Interviewer: The target is the archaeal large ribosomal subunit protein eL18: MRKSRKNVVILGIIEDIIKRSHRDNSKMWREIARRLSRSASRSAEVNISRIARYTSESDVVAVPGKVLGSGIINHKVTVAAYAFSKKAREKIMNSGGECLSLTELAGRIPEGKGIRIME

The starting nanobody, numbered sequentially along its chain, is: QVQLVESGGGLVQPGGSLRLSCAASRSLLDIFEMGWYRQAPGKERESVASHFVAGITFYADSVKGRFTISRDNAKNTVYLQMNSLKPEDTAVYYCTTESLDSEPESWGQGTQVTVSS

The predicted pose of the binder on its target:
Amino acid sequence: MRKSRKNVVILGIIEDIIKRSHRDNSKMWREIARRLSRSASRSAEVNISRIARYTSESDVVAVPGKVLGSGIINHKVTVAAYAFSKKAREKIMNSGGECLSLTELAGRIPEGKGIRIME
Amino acid sequence: QVQLVESGGGLVQPGGSLRLSCAASRSLLDIFEMGWYRQAPGKERESVASHFVAGITFYADSVKGRFTISRDNAKNTVYLQMNSLKPEDTAVYYCTTESLDSEPESWGQGTQVTVSS
């Protein structure tokens, strides 16, 4: 625990999501917290092309890591992630979607129903 | 797979204390959650305490203020300090872990705690 020092921002997010998942009995948010807790070398990095390939109009996706800007997306999707590159945010927004923090999405959908985890 | 060995159970009088230990076969830095469950005869297994990688702990209402979960990363061991024991704490206590990897959760064989005069 003490030897696995992540930056203060991600530790706060992990703590919040663990507390939320326990309170709301959400296996999905618990799984997000587990994946976020992995070492930085194992952090998810998901490109726009992968989101486009595996989602449909109005899907909701949670990424336990960073969304990167490579690729093209032509449909609206709501994406929550730890971080977005500038280009990724632009592409999602330009296609009518949303970019949320993981905490924001957990507030909207506490049980995590209908959310796809992508890595 | 993580192997778990519990110890420290036994017979104790009401009001007494016990410390349960759970030695893990892998580094606790690789573990997302460690927990203690208990099962009394004729009852369903219930969560007693849990300790997450982020230092977050949870306790069943029936043990809050009396039980404390902790970890010693150098010894790869999880502890449950049980104070002010009551007869209703009598149960088999199981240590459990969920790793940061995609492995199934692991369970120990259990250790008996009996609280009686």
């Amino acid at each position: 625990m003490r030897k696995s020092r992540k930056n203060v921002v991600i530790l706060g997010i992990i703590e919040d999501i663990i507390k939320r998942s326990h309170r709301d009995n959400s296996k999905m948010w618990r799984e997000i917290a587990r994946r976020l807790s992995r070492s930085a070398s194992r952090s998810a990095e998901v490109n726009i092309s992968r989101i486009a390939r595996y989602t449909s109009e109005s899907d909701v996706v949670a990424v336990p890591g960073k969304v990167l800007g490579s690729g093209i997306i032509n449909h609206k999707v709501t994406v929550a992630a730890y971080a977005f590159s500038k280009k990724a945010r632009e592409k999602i927004m330009n296609s009518g979607g949303e970019c949320l923090s993981l905490t924001e999405l957990a507030g909207r959908i506490p049980e995590g129903k209908g959310i796809r985890i992508m890595e | 797979q993580v192997q778990l060995v519990e110890s420290g159970g036994g017979l104790v009088q009401p009001g007494g204390s016990l410390r349960l230990s759970c030695a893990a076969s892998r580094s606790l830095l690789d573990i997302f959650e460690m927990g203690w469950y208990r099962q009394a005869p004729g009852k369903e297994r219930e969560s007693v305490a849990s300790h997450f990688v982020a230092g977050i702990t949870f306790y069943a209402d029936s043990v809050k203020g009396r039980f404390t979960i902790s970890r010693d990363n150098a010894k790869n061991t999880v502890y449950l300090q049980m104070n002010s024991l009551k007869p209703e704490d009598t149960a088999v206590y199981y240590c459990t872990t969920e790793s940061l990897d995609s492995e199934p959760e692991s369970w120990g064989q259990g250790t008996q705690v009996t609280v009686s005069s």

Designer: All structures and binding effects discussed here are computed predictions, not measurements.

Interviewer: What do I31F in the binder's CDR1 and E103G in its CDR3 do?

Designer: The predicted effect is positive, and this mutant becomes the current lead. Neither position keeps a steady contact with the target before or after, so the contacts don't explain the gain.

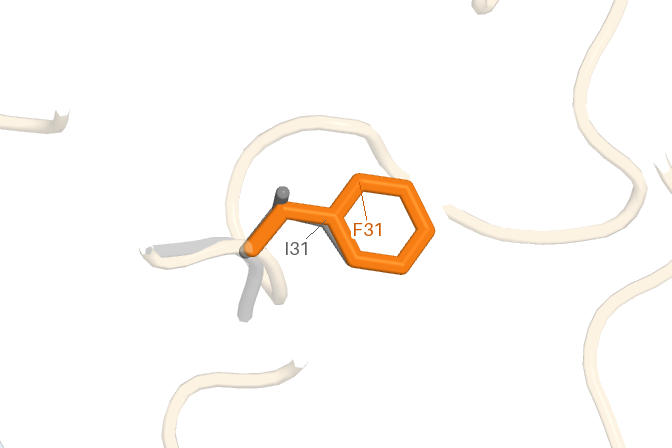
I31F, with the old side chain gray and the new one orange; target residues, blue in close-ups, are too distant to appear here. The close-ups each come from a single predicted structure, whose polar contacts are dashed; the text counts only contacts that most of the models share.

Interviewer: What about F32W with E33W, both in CDR1?

Designer: That mutant ranks far lower. W32 lies against target I18, R30, A33 and R34, as F32 does, but W33 only grazes target R30, where E33 forms a salt bridge. Either the lost charge pair or the added bulk could be responsible.

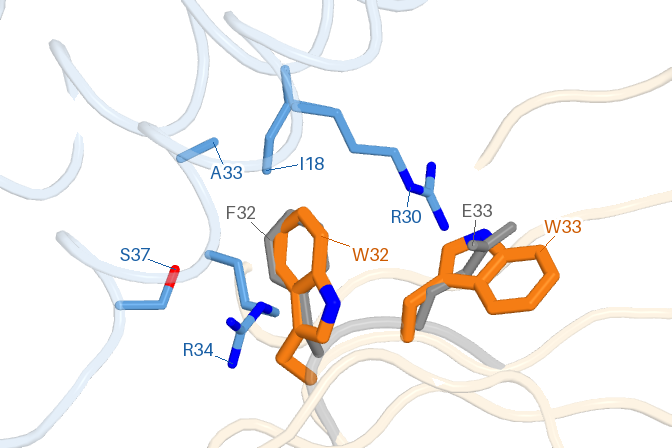
F32W and E33W with target I18, R30, A33, R34 and S37.

Interviewer: And G55D in CDR2 with D101E in CDR3?

Designer: They are expected to help, and both join the current lead. Position 55 makes no lasting target contact either way. D101 forms a salt bridge with target R42, while the longer glutamate also reaches R38. That reach may contribute, though the two mutations aren't separated.

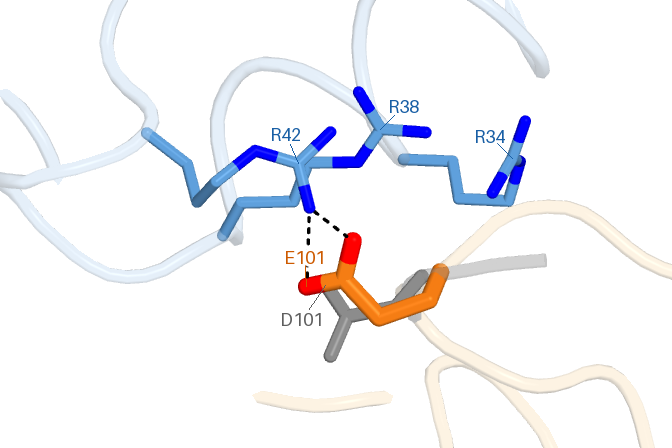
D101E with target R34, R38 and R42.

Interviewer: How does F32Y fare alongside F52I in CDR2?

Designer: It is a large predicted loss. Y32 keeps the phenylalanine's neighbours, but I52 touches only target I18, where F52 also covers R30. Binder F58 loses target K19 too. The added hydroxyl, the missing ring or both may be costly.

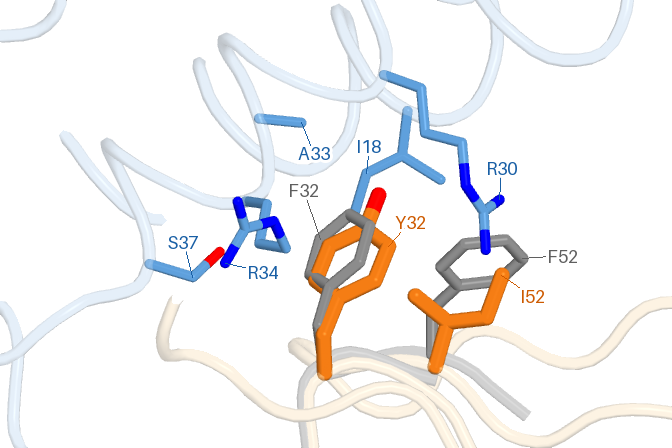
F32Y and F52I beside target I18, R30, A33 and R34.

Interviewer: Take F58Y in CDR2 and L100E in CDR3.

Designer: The predicted effect is strongly negative, and the binder shifts. F58 rests against target I18, K19 and H22, whereas Y58 keeps only H22. E100 retains the leucine's backbone hydrogen bond to target R34, but loses the one to R38 and the packing against S37. Both mutations add polarity where nonpolar packing may be preferred.

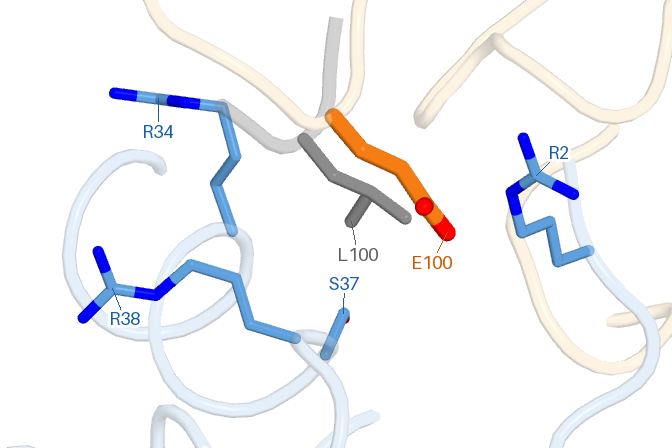
L100E with target R2, R34, S37 and R38.

Interviewer: What does S102T in CDR3 do alone?

Designer: The ranking is essentially unchanged, so the current lead keeps serine. S102 brushes target R34 and R38, and threonine brushes only R34. Such a light contact seems indifferent to an extra methyl group.

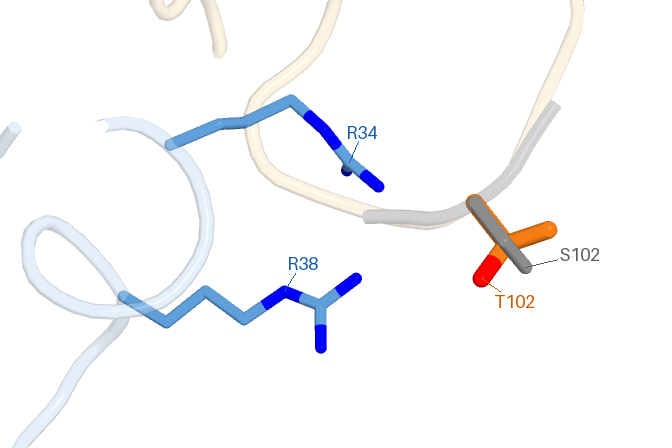
S102T near target R34 and R38.

Interviewer: And F58Y paired with S102N?

Designer: That is expected to hurt. N102 gains hydrogen bonds to target R34 and R38, and binder S47 gains one to target H22. But Y58 again gives up target I18 and K19, and binder F52 loses target R30. The new polar contacts apparently don't repay the lost packing.

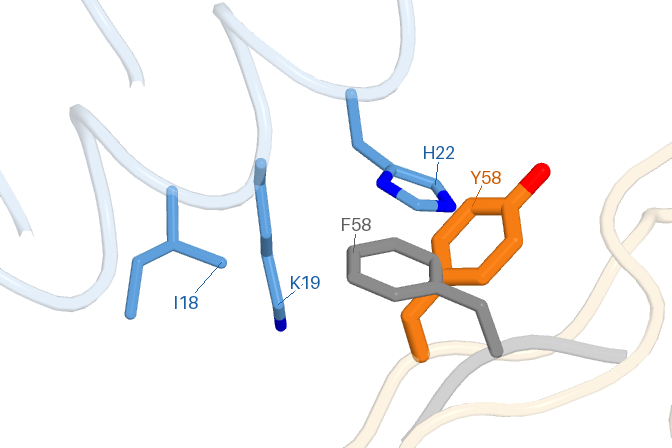
F58Y with target I18, K19 and H22.

Interviewer: What happens with E101D and S102D?

Designer: The predicted effect is about neutral, and neither is kept. D101 holds target R42 but loses the salt bridge to R38. D102 pairs with target R34 and R38, though it sits near the like charge of target E31. These changes may roughly cancel.

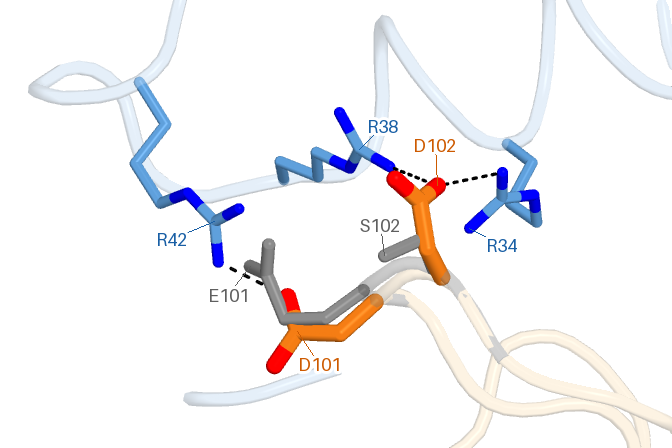
E101D and S102D with target R34, R38 and R42.

Interviewer: How about E33G with E101S?

Designer: This mutant ranks far below the current lead. It removes the acids that pair with target R30, R38 and R42. The model cannot place it reliably on the target, so its new contacts are unknown.

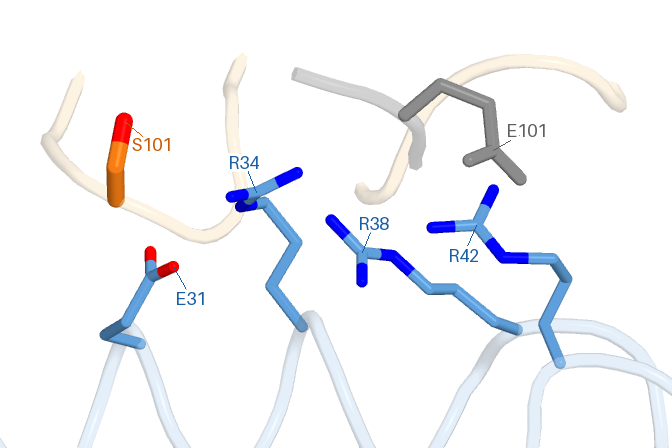
E101S, laid onto the current lead's pose, with target E31, R34, R38 and R42.

Interviewer: And E33A with E101S?

Designer: It ranks about level with the current lead, which stays. Binder A33 only skims target R30, and S101 keeps just the backbone hydrogen bond to target R34, so these salt bridges appear dispensable. The mutant differs from the previous one only at position 33, which points to glycine as the problem there. Its flexibility may unsettle CDR1.

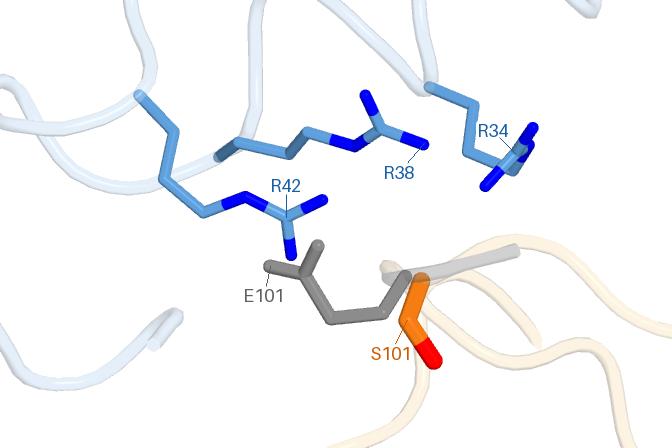
E101S with target R34, R38 and R42.

Interviewer: What about F52Y together with E98D in CDR3?

Designer: The pair gives a predicted loss. Y52 stays on target I18, adds H22, and hydrogen bonds to H22 and R30, but no longer packs against R30. The shorter D98 keeps its salt bridge to target R30 while losing both charge pairing and packing with R34. Binder F58 also leaves target I18 and K19. Shorter reach and disturbed packing are both plausible causes.

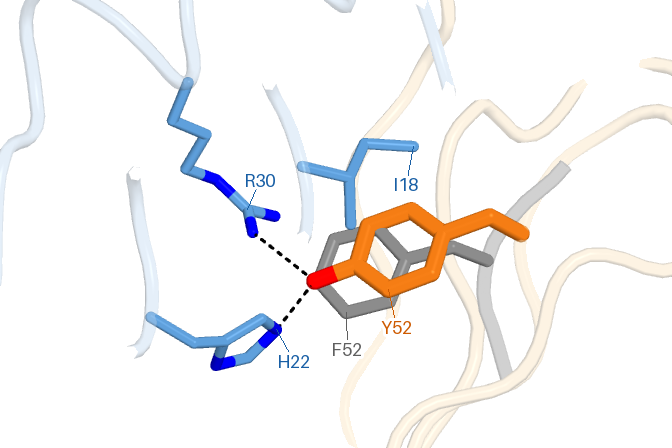
F52Y with target I18, H22 and R30.

Interviewer: How does I56V in CDR2 compare?

Designer: There is little predicted change, and isoleucine stays. Valine still lies against target E15 and I18, and touches K19 too. A smaller branched hydrocarbon seems to serve equally well.

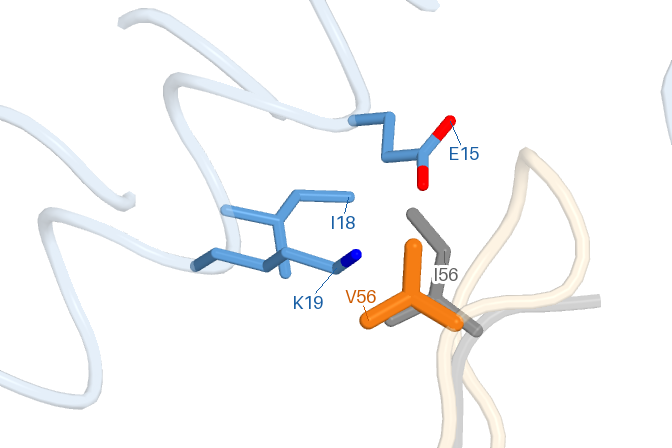
I56V with target E15, I18 and K19.

Interviewer: And I56R?

Designer: It is expected to hurt badly. Arginine forms a salt bridge with target E15, but the packing on E15 and I18 disappears and the binder moves. Binder F52 loses target R30, and binder F58 loses target I18. Since valine is tolerated, nonpolar fit seems to matter more here than charge pairing.

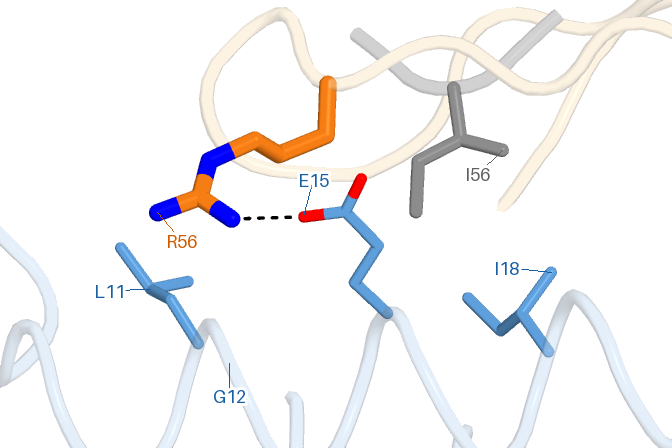
I56R with target L11, G12, E15 and I18.

Interviewer: What does F32P do?

Designer: It brings a large predicted loss, with no dependable model of the complex. Proline removes the ring that lies among target I18, R30, A33 and R34. It also constrains the backbone, which could distort CDR1.

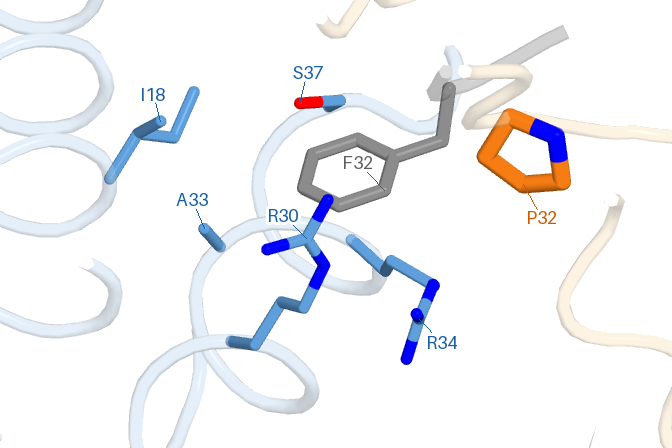
F32P with target I18, R30, A33 and R34.

Interviewer: And F32Y by itself?

Designer: It ranks far lower, so this mutation is costly even without F52I. Tyrosine keeps the same packing partners and adds a hydrogen bond to the backbone of target R30, so the contacts alone don't explain the drop. Perhaps the site is too snug for a hydroxyl, or burying it costs more than the bond returns.

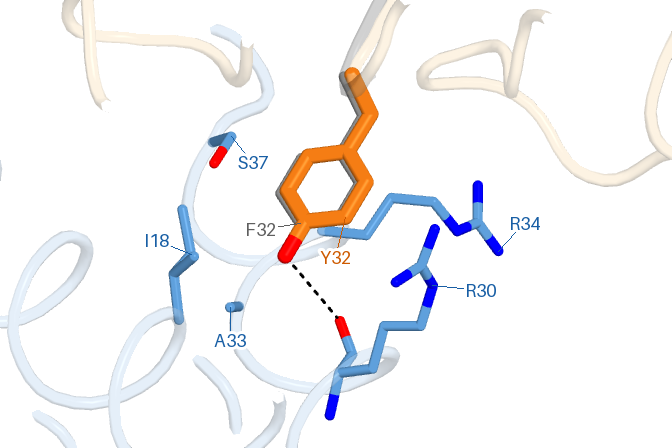
F32Y with target I18, R30, A33 and R34.

Interviewer: What about A54L in CDR2?

Designer: That is a predicted gain, and it enters the current lead. Alanine has no steady target contact, while leucine reaches target M1 and K3 in the N-terminal loop and L11, I14 and E15 on a helix. Binder V53 and L29 also gain contacts at the target's N-terminus, including a backbone hydrogen bond from L29 to target M1. Leucine probably covers a largely nonpolar patch that alanine is too short to reach.

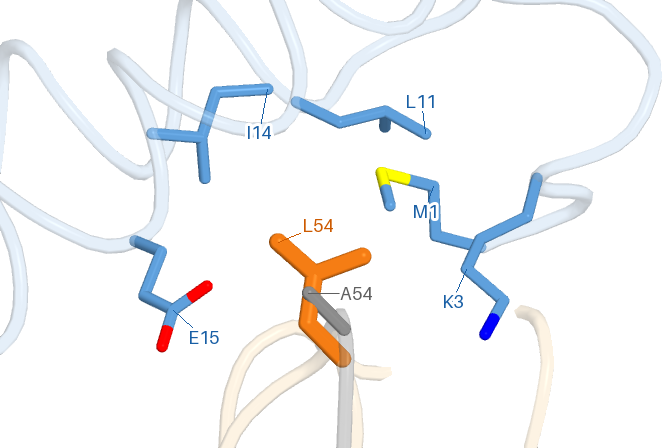
A54L with target M1, K3, L11, I14 and E15.

Interviewer: Which design is best overall?

Designer: That last mutant, carrying I31F, A54L, G55D, D101E and E103G. It ranks far higher than the start, and its interface is predicted with confidence: QVQLVESGGGLVQPGGSLRLSCAASRSLLDFFEMGWYRQAPGKERESVASHFVLDITFYADSVKGRFTISRDNAKNTVYLQMNSLKPEDTAVYYCTTESLESGPESWGQGTQVTVSS

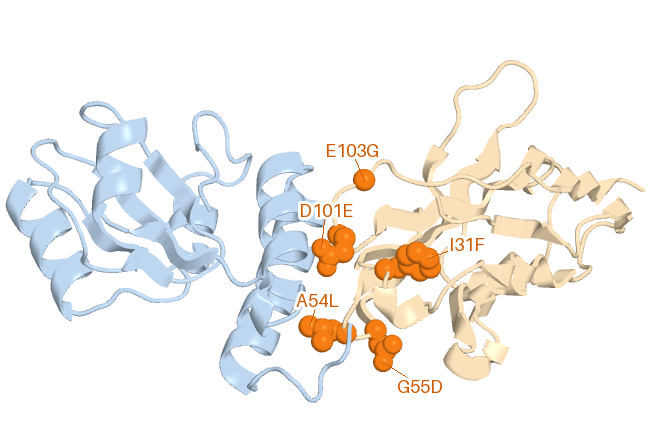
The whole final complex, with the target pale blue, the binder pale orange and side chains that differ from the start as orange spheres.

Interviewer: So what does this target want from a binder?

Designer: The predictions favor nonpolar packing around target I18, with phenylalanines at binder positions 32, 52 and 58 and isoleucine or valine at 56. Leucine at 54 extends that surface toward target L11 and I14. Single mutants support the choices at 32, 54 and 56, while the evidence for 52 and 58 comes from pairs.

Acidic side chains suit the neighbouring target arginines. Binder E98 spans target R30 and R34, and the backbone of binder L100 and E101 also holds R34. The salt bridges from binder positions 33 and 101 look negotiable, and 102 tolerates some change.

The predictions disfavor tyrosine or proline at 32, arginine at 56, and glycine at 33, at least alongside S101. Less certainly, they disfavor tryptophans at 32 and 33 and tyrosine at 58. Above all, they favor keeping the nonpolar packing over trading it for a new hydrogen bond or salt bridge.